Substitutions in a nanobody against a Pseudoalteromonas FHA domain-containing protein

Target, an FHA domain-containing protein from Pseudoalteromonas: MAHLLLAQTNDHILLKPLHRFGRAQDEVDTQVFGIEISRHHAVIVWTGEQWMLKDISKNGVFVNQVKISPEVDTVLSLGDVITFSDLHPHSFVVSSLAPPKQSG

Starting nanobody: EVQLLESGGGLVQPGGSLRLSCAASGFDFDDVNDNWVRQAPGKGPEWVSGIVGRPGATYYADSVQGRFTISRDNSKNTLYLQMNSLRAEDTAVYYCARRPSRYPINGNTRTSDTSRGQGTLVTVSS

Every structure and binding outcome described here came from computation, not from experiment.

1. The first mutant was V52->I + R99->E + R110->F. In the starting binder, V52 of CDR2 lay against target N64, Q65 and V81, while in CDR3, R99 formed a salt bridge with target D80 and R110 touched target V75. With these substitutions present, the binder's hold was predicted to loosen greatly. No reliable bound arrangement emerged. A glutamate facing target D80 would plausibly be repelled, although its effect was not isolated. The starting design remained the current lead.

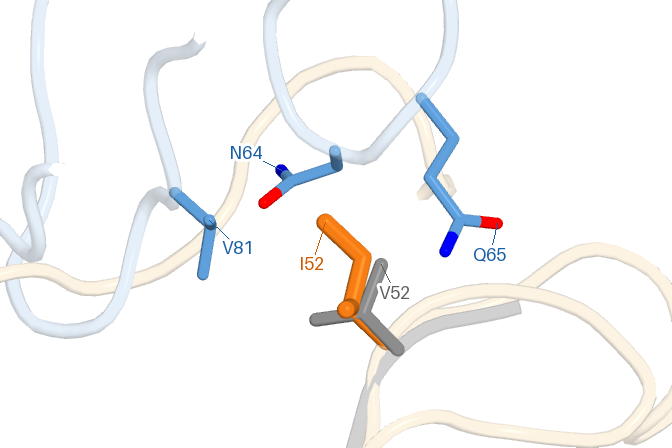
V52->I laid onto the earlier pose near target N64, Q65 and V81, with the old side chain gray, the new one orange and target residues blue. Here and below, any dashes link polar atoms that lie close in one sampled model; the discussion ignores those that don't recur across predictions.

2. N33->Y replaced a CDR1 asparagine that hydrogen-bonded to target N64 and the backbone of target G79. Predicted binding was looser than for the current lead. Tyrosine touched both residues and kept the backbone bond but lost the bond to N64, suggesting that a small amide suited this polar spot better than a bulky ring.

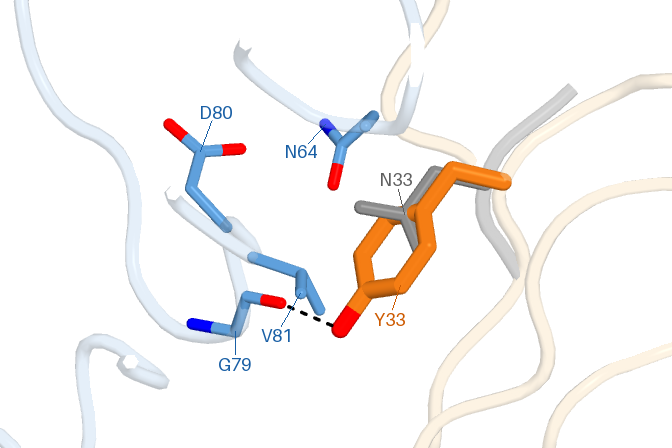
N33->Y with target N64, G79, D80 and V81.

3. S101->A removed a hydroxyl from a CDR3 residue that only grazed target V63, N64 and V66. This mutant's computed binding was on par with that of the current lead, and it was not kept. Alanine grazed the same residues, so the hydroxyl probably contributed little. Elsewhere, binder Y59 lost its hydrogen bond to target S91.

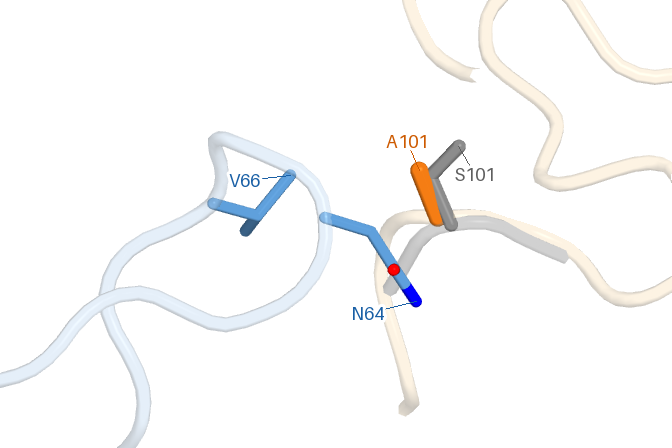
S101->A with target N64 and V66.

4. T109->I changed a CDR3 threonine that brushed target V75. With isoleucine present, the predicted hold stayed about the same, and the current lead stood. The new side chain found no stable partner, which likely left its added hydrophobic surface unused. Binder R99 gained hydrogen bonds to target S77 and the V75 backbone, without evident benefit.

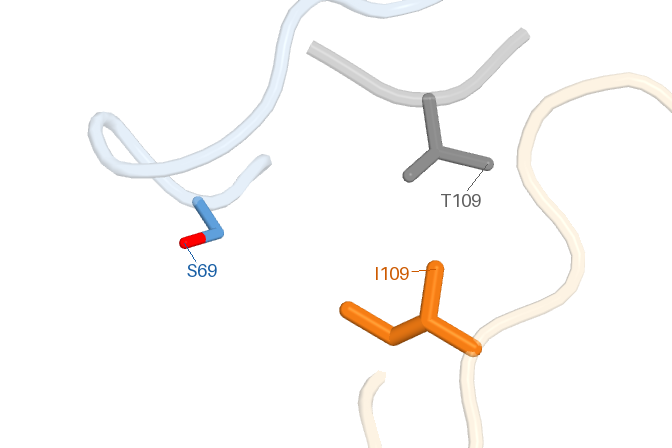
T109->I near target S69, with the old binder laid onto the new pose.

5. Y59->P removed a CDR2 ring that rested on target A7, V81, S91 and V93 and hydrogen-bonded to S91. Predicted binding was level with the current lead, which stayed in place. Proline reached only target A7, but the binder's Y60 backbone and its own Q65 gained hydrogen bonds to target N10, and binder P45 met target L78. These gains may have offset the losses.

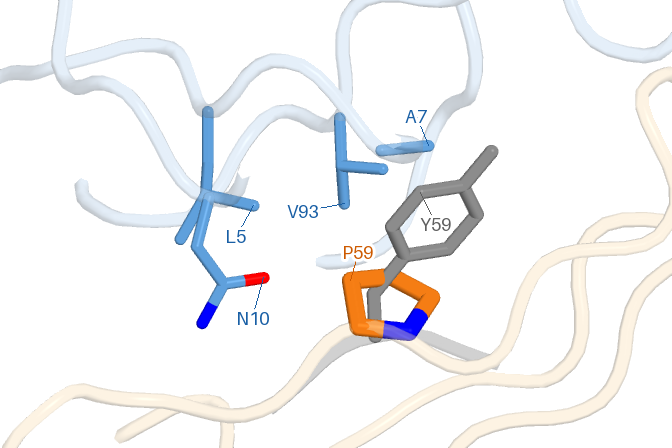
Y59->P near target L5, A7, N10 and V93, with the old binder laid onto the new pose.

6. N108->S + T109->N + R110->K altered a CDR3 stretch where N108 touched target M52, T109 brushed target V75 and R110 leaned on that same valine. This mutant's modelled binding roughly matched the current lead's, and it was not carried forward. S108 and K110 made no lasting contact, and N109 only skimmed target T74 and V75, so the lost contacts were probably peripheral.

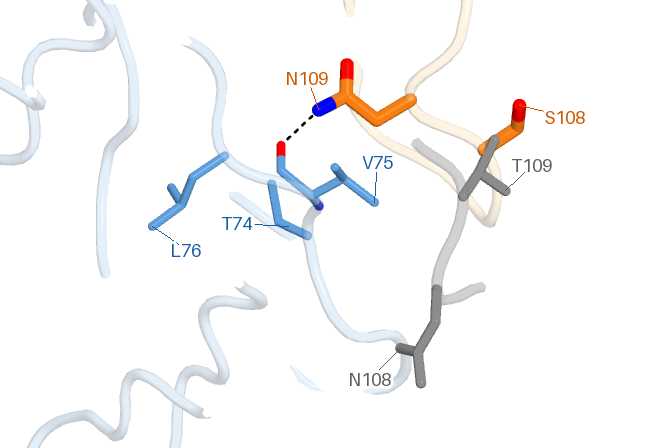
N108->S + T109->N near target T74, V75 and L76, with the old binder laid onto the new pose.

7. V52->N put a polar amide where valine had nestled against target N64, Q65 and V81. With asparagine there, the hold was predicted to loosen sharply. The binder could not be placed on the target with confidence. The site probably needed nonpolar packing, since burying an amide is costly unless it finds hydrogen-bond partners.

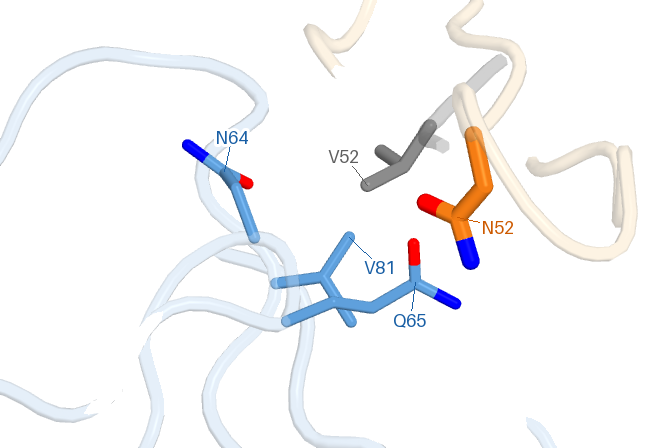
V52->N with target N64, Q65 and V81.

8. V52->Y + S101->L + T111->E changed the same valine and two CDR3 residues: S101, which grazed target V63, N64 and V66, and T111, which grazed target S77. Predicted binding fell far below that of the current lead. The complex was too uncertain for contacts to be read. Tyrosine may have overfilled the valine's space, but either accompanying substitution could also have been responsible.

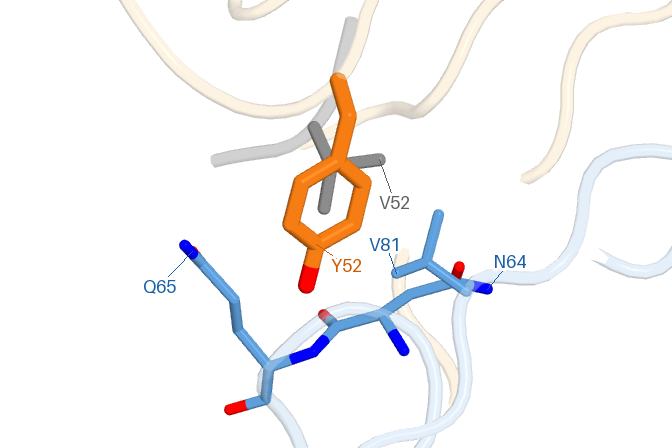
V52->Y with target N64, Q65 and V81.

9. D31->P replaced a CDR1 aspartate that had no persistent contact with the target. This mutant's computed binding was stronger, and it became the current lead. Proline made no persistent contact either, so the contacts did not explain the gain. It may have stiffened the loop carrying binder N33, or removing a negative charge may have helped.

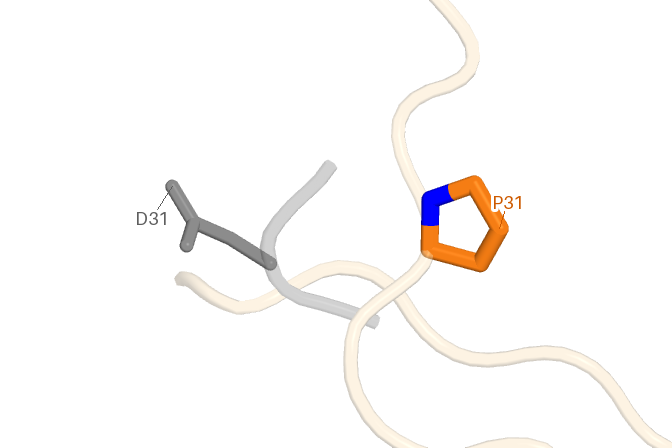
D31->P with the old binder laid onto the new pose and no target residue near enough to draw.

10. V52->P placed proline at the CDR2 position adjoining target N64, Q65 and V81. With this substitution present, the predicted hold became much looser than the current lead's. P52 lost those contacts, and binder Y59 slipped off target S91. Because proline restricts the backbone and lacks an amide hydrogen, it may have distorted CDR2 despite being nonpolar.

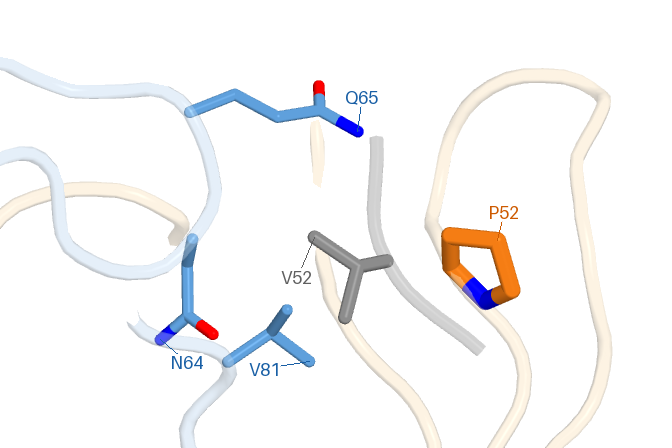
V52->P with target N64, Q65 and V81.

11. N35->S + G53->V + Y103->R altered all three CDRs. Binder N35 had rested on target G79, G53 had brushed target Q65, and Y103 had no regular partner. Predicted binding was far looser than for the current lead. No dependable complex was obtained, leaving the cause open. Shortening N35, crowding the glycine position or adding a charge could each have contributed.

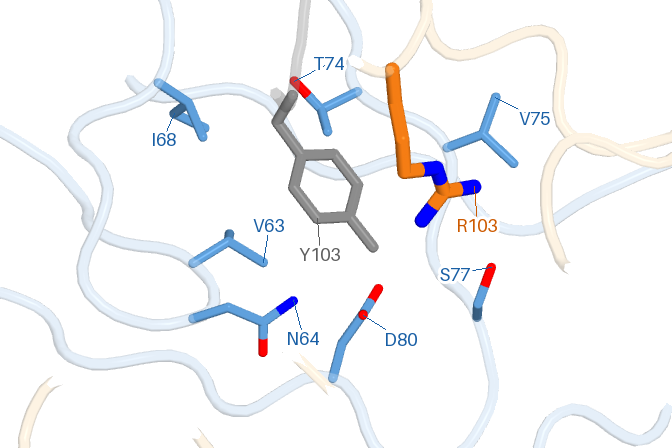
Y103->R laid onto the earlier pose near target V63, N64, I68, T74, V75, S77 and D80.

12. Y59->H put a smaller, more polar ring where tyrosine covered target A7, V81, S91 and V93. This mutant's modelled binding was weaker than the current lead's. Histidine retained only target V93, and binder V52 lost target Q65. Like proline, it covered less of this largely nonpolar patch, but it brought no compensating contacts, which may explain the difference.

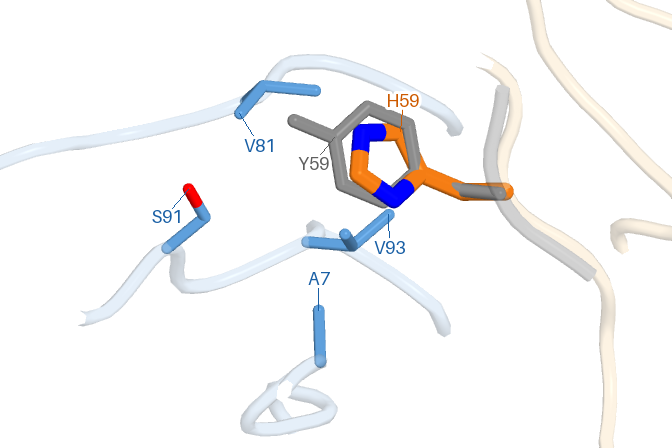
Y59->H with target A7, V81, S91 and V93.

13. V52->I, now alone, added one carbon to the side chain lying against target N64, Q65 and V81. With isoleucine present, the hold was predicted to tighten, and this mutant became the current lead. I52 kept the same partners, while binder Y103 gained target V66 and binder Y59 lost target V81 and S91. A slightly larger branched hydrocarbon apparently fitted well, which pointed to the arginine substitutions as the likelier problem in the first mutant.

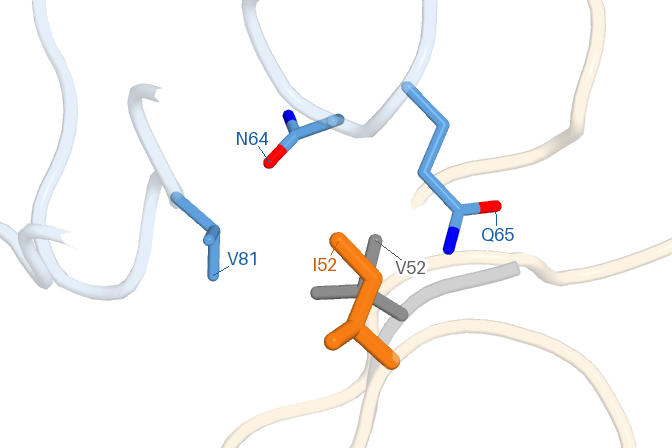
V52->I with target N64, Q65 and V81.

14. I52->V + P104->D + T111->L restored valine where isoleucine had touched target N64, Q65 and V81, and changed two CDR3 residues that lacked stable contacts. Predicted binding was tighter, and all three substitutions passed into the current lead. The binder shifted on the target: L111 settled on target V63 and V66, and P31 reached target Q65 and V66. V52 kept target N64 and Q65, D104 had no stable partner, and binder R110 lost a salt bridge to target D80. Leucine covering two valines was a plausible source of the gain, though this mutant alone could not establish that.

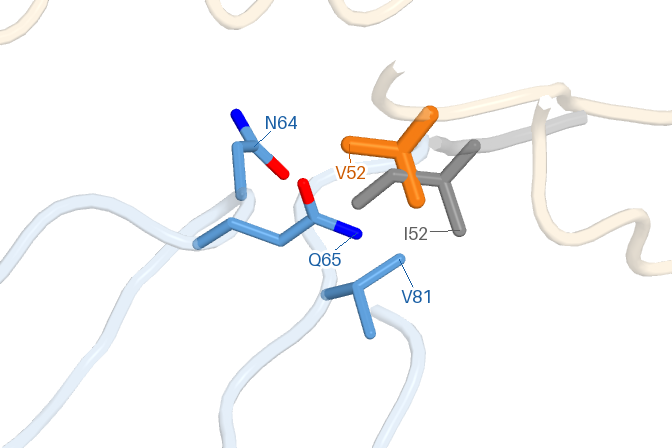
I52->V with target N64, Q65 and V81.

15. T109->I was tried again, now that the threonine lay against target V66. This mutant's computed binding was comparable to the current lead's, and threonine was retained. Isoleucine touched the same valine, while binder V52 lost target Q65. Either branched side chain seemed sufficient for this contact.

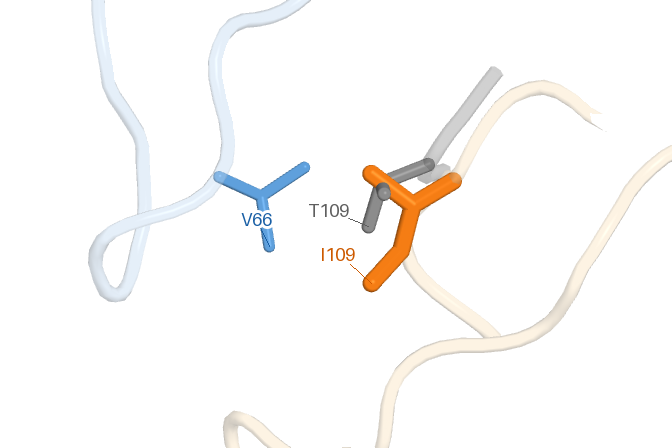
T109->I with target V66.

16. L111->N exchanged the leucine on target V63 and V66 for a polar residue of similar shape. With asparagine present, the hold was predicted to loosen greatly relative to the current lead. N111 found no lasting partner and the binder moved, taking P31 off target Q65 and V66 and P45 off target L78. This single change supported the idea that leucine served as a hydrophobic anchor.

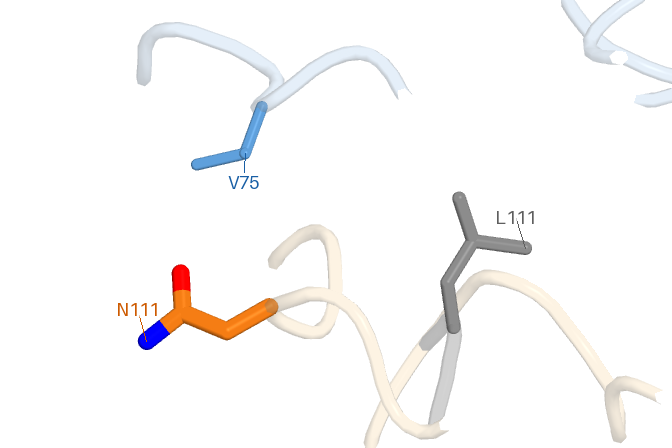
L111->N near target V75, with the old binder laid onto the new pose.

17. R99->N replaced the CDR3 arginine that formed a salt bridge with target D80, lay against target S77 and hydrogen-bonded to the target V75 backbone. Predicted binding was far weaker than for the current lead. Asparagine hydrogen-bonded to target D80 and the L78 backbone, and binder R102 took over the salt bridge. However, binder V37, T109 and L111 lost target L78, V66 and V63, respectively. Supplying the charge from elsewhere in the loop apparently came at the expense of nonpolar packing.

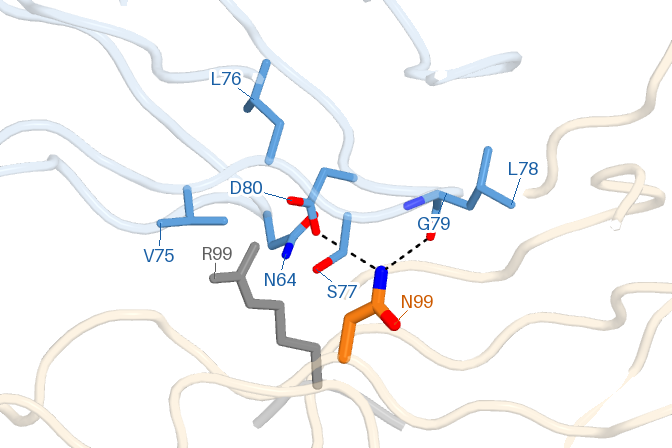
R99->N with target N64, V75, L76, S77, L78, G79 and D80.

18. L111->Q put a longer amide in place of the leucine covering target V63 and V66. This mutant's modelled binding was much weaker than the current lead's. Glutamine made no stable contact, and the binder shifted. Binder P31 lost target Q65 and V66 and binder N35 lost target G79, although binder V52 and Y103 gained target V81 and V66, respectively. Since both amides fared poorly, polarity probably mattered more than length.

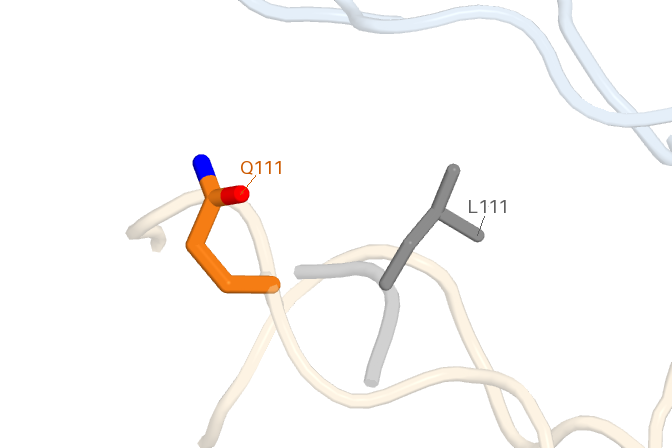
L111->Q with the old binder laid onto the new pose and no target residue near enough to draw.

The best design overall was mutant 14, which differed from the start by D31->P + P104->D + T111->L. It was predicted to bind far better than the starting nanobody, and its interface was modelled with confidence.

Final nanobody: EVQLLESGGGLVQPGGSLRLSCAASGFDFDPVNDNWVRQAPGKGPEWVSGIVGRPGATYYADSVQGRFTISRDNSKNTLYLQMNSLRAEDTAVYYCARRPSRYDINGNTRLSDTSRGQGTLVTVSS

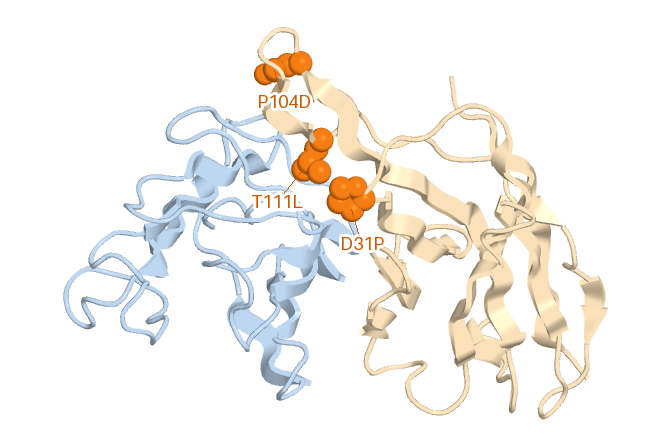
The whole final complex, with the target pale blue, the binder pale orange and side chains that differ from the start as orange spheres.

Taken together, the predictions favored a binder that covered the target's nonpolar patches while pairing with nearby polar groups. In CDR3, that meant a hydrophobic side chain such as leucine at 111, over target V63 and V66, and arginine at 99 to reach target D80. In CDR1, it meant asparagine at 33 for hydrogen bonds to target N64 and the G79 backbone, along with proline at 31. In CDR2, position 52 favored valine or isoleucine, with isoleucine ahead in the only direct comparison. Tyrosine at 59 covered target A7, V81, S91 and V93, although proline was tolerated when other contacts formed. Binder framework residues V37, P45 and W47 gathered around target L78, but were never varied.

The predictions disfavored polar amides at binder position 111, asparagine or proline at 52, loss of the arginine at 99, tyrosine at 33 and histidine at 59. Alanine at 101 and isoleucine at 109 made little difference, suggesting that greater hydrophobicity improved predicted binding only where the side chain could settle against a suitable part of the target.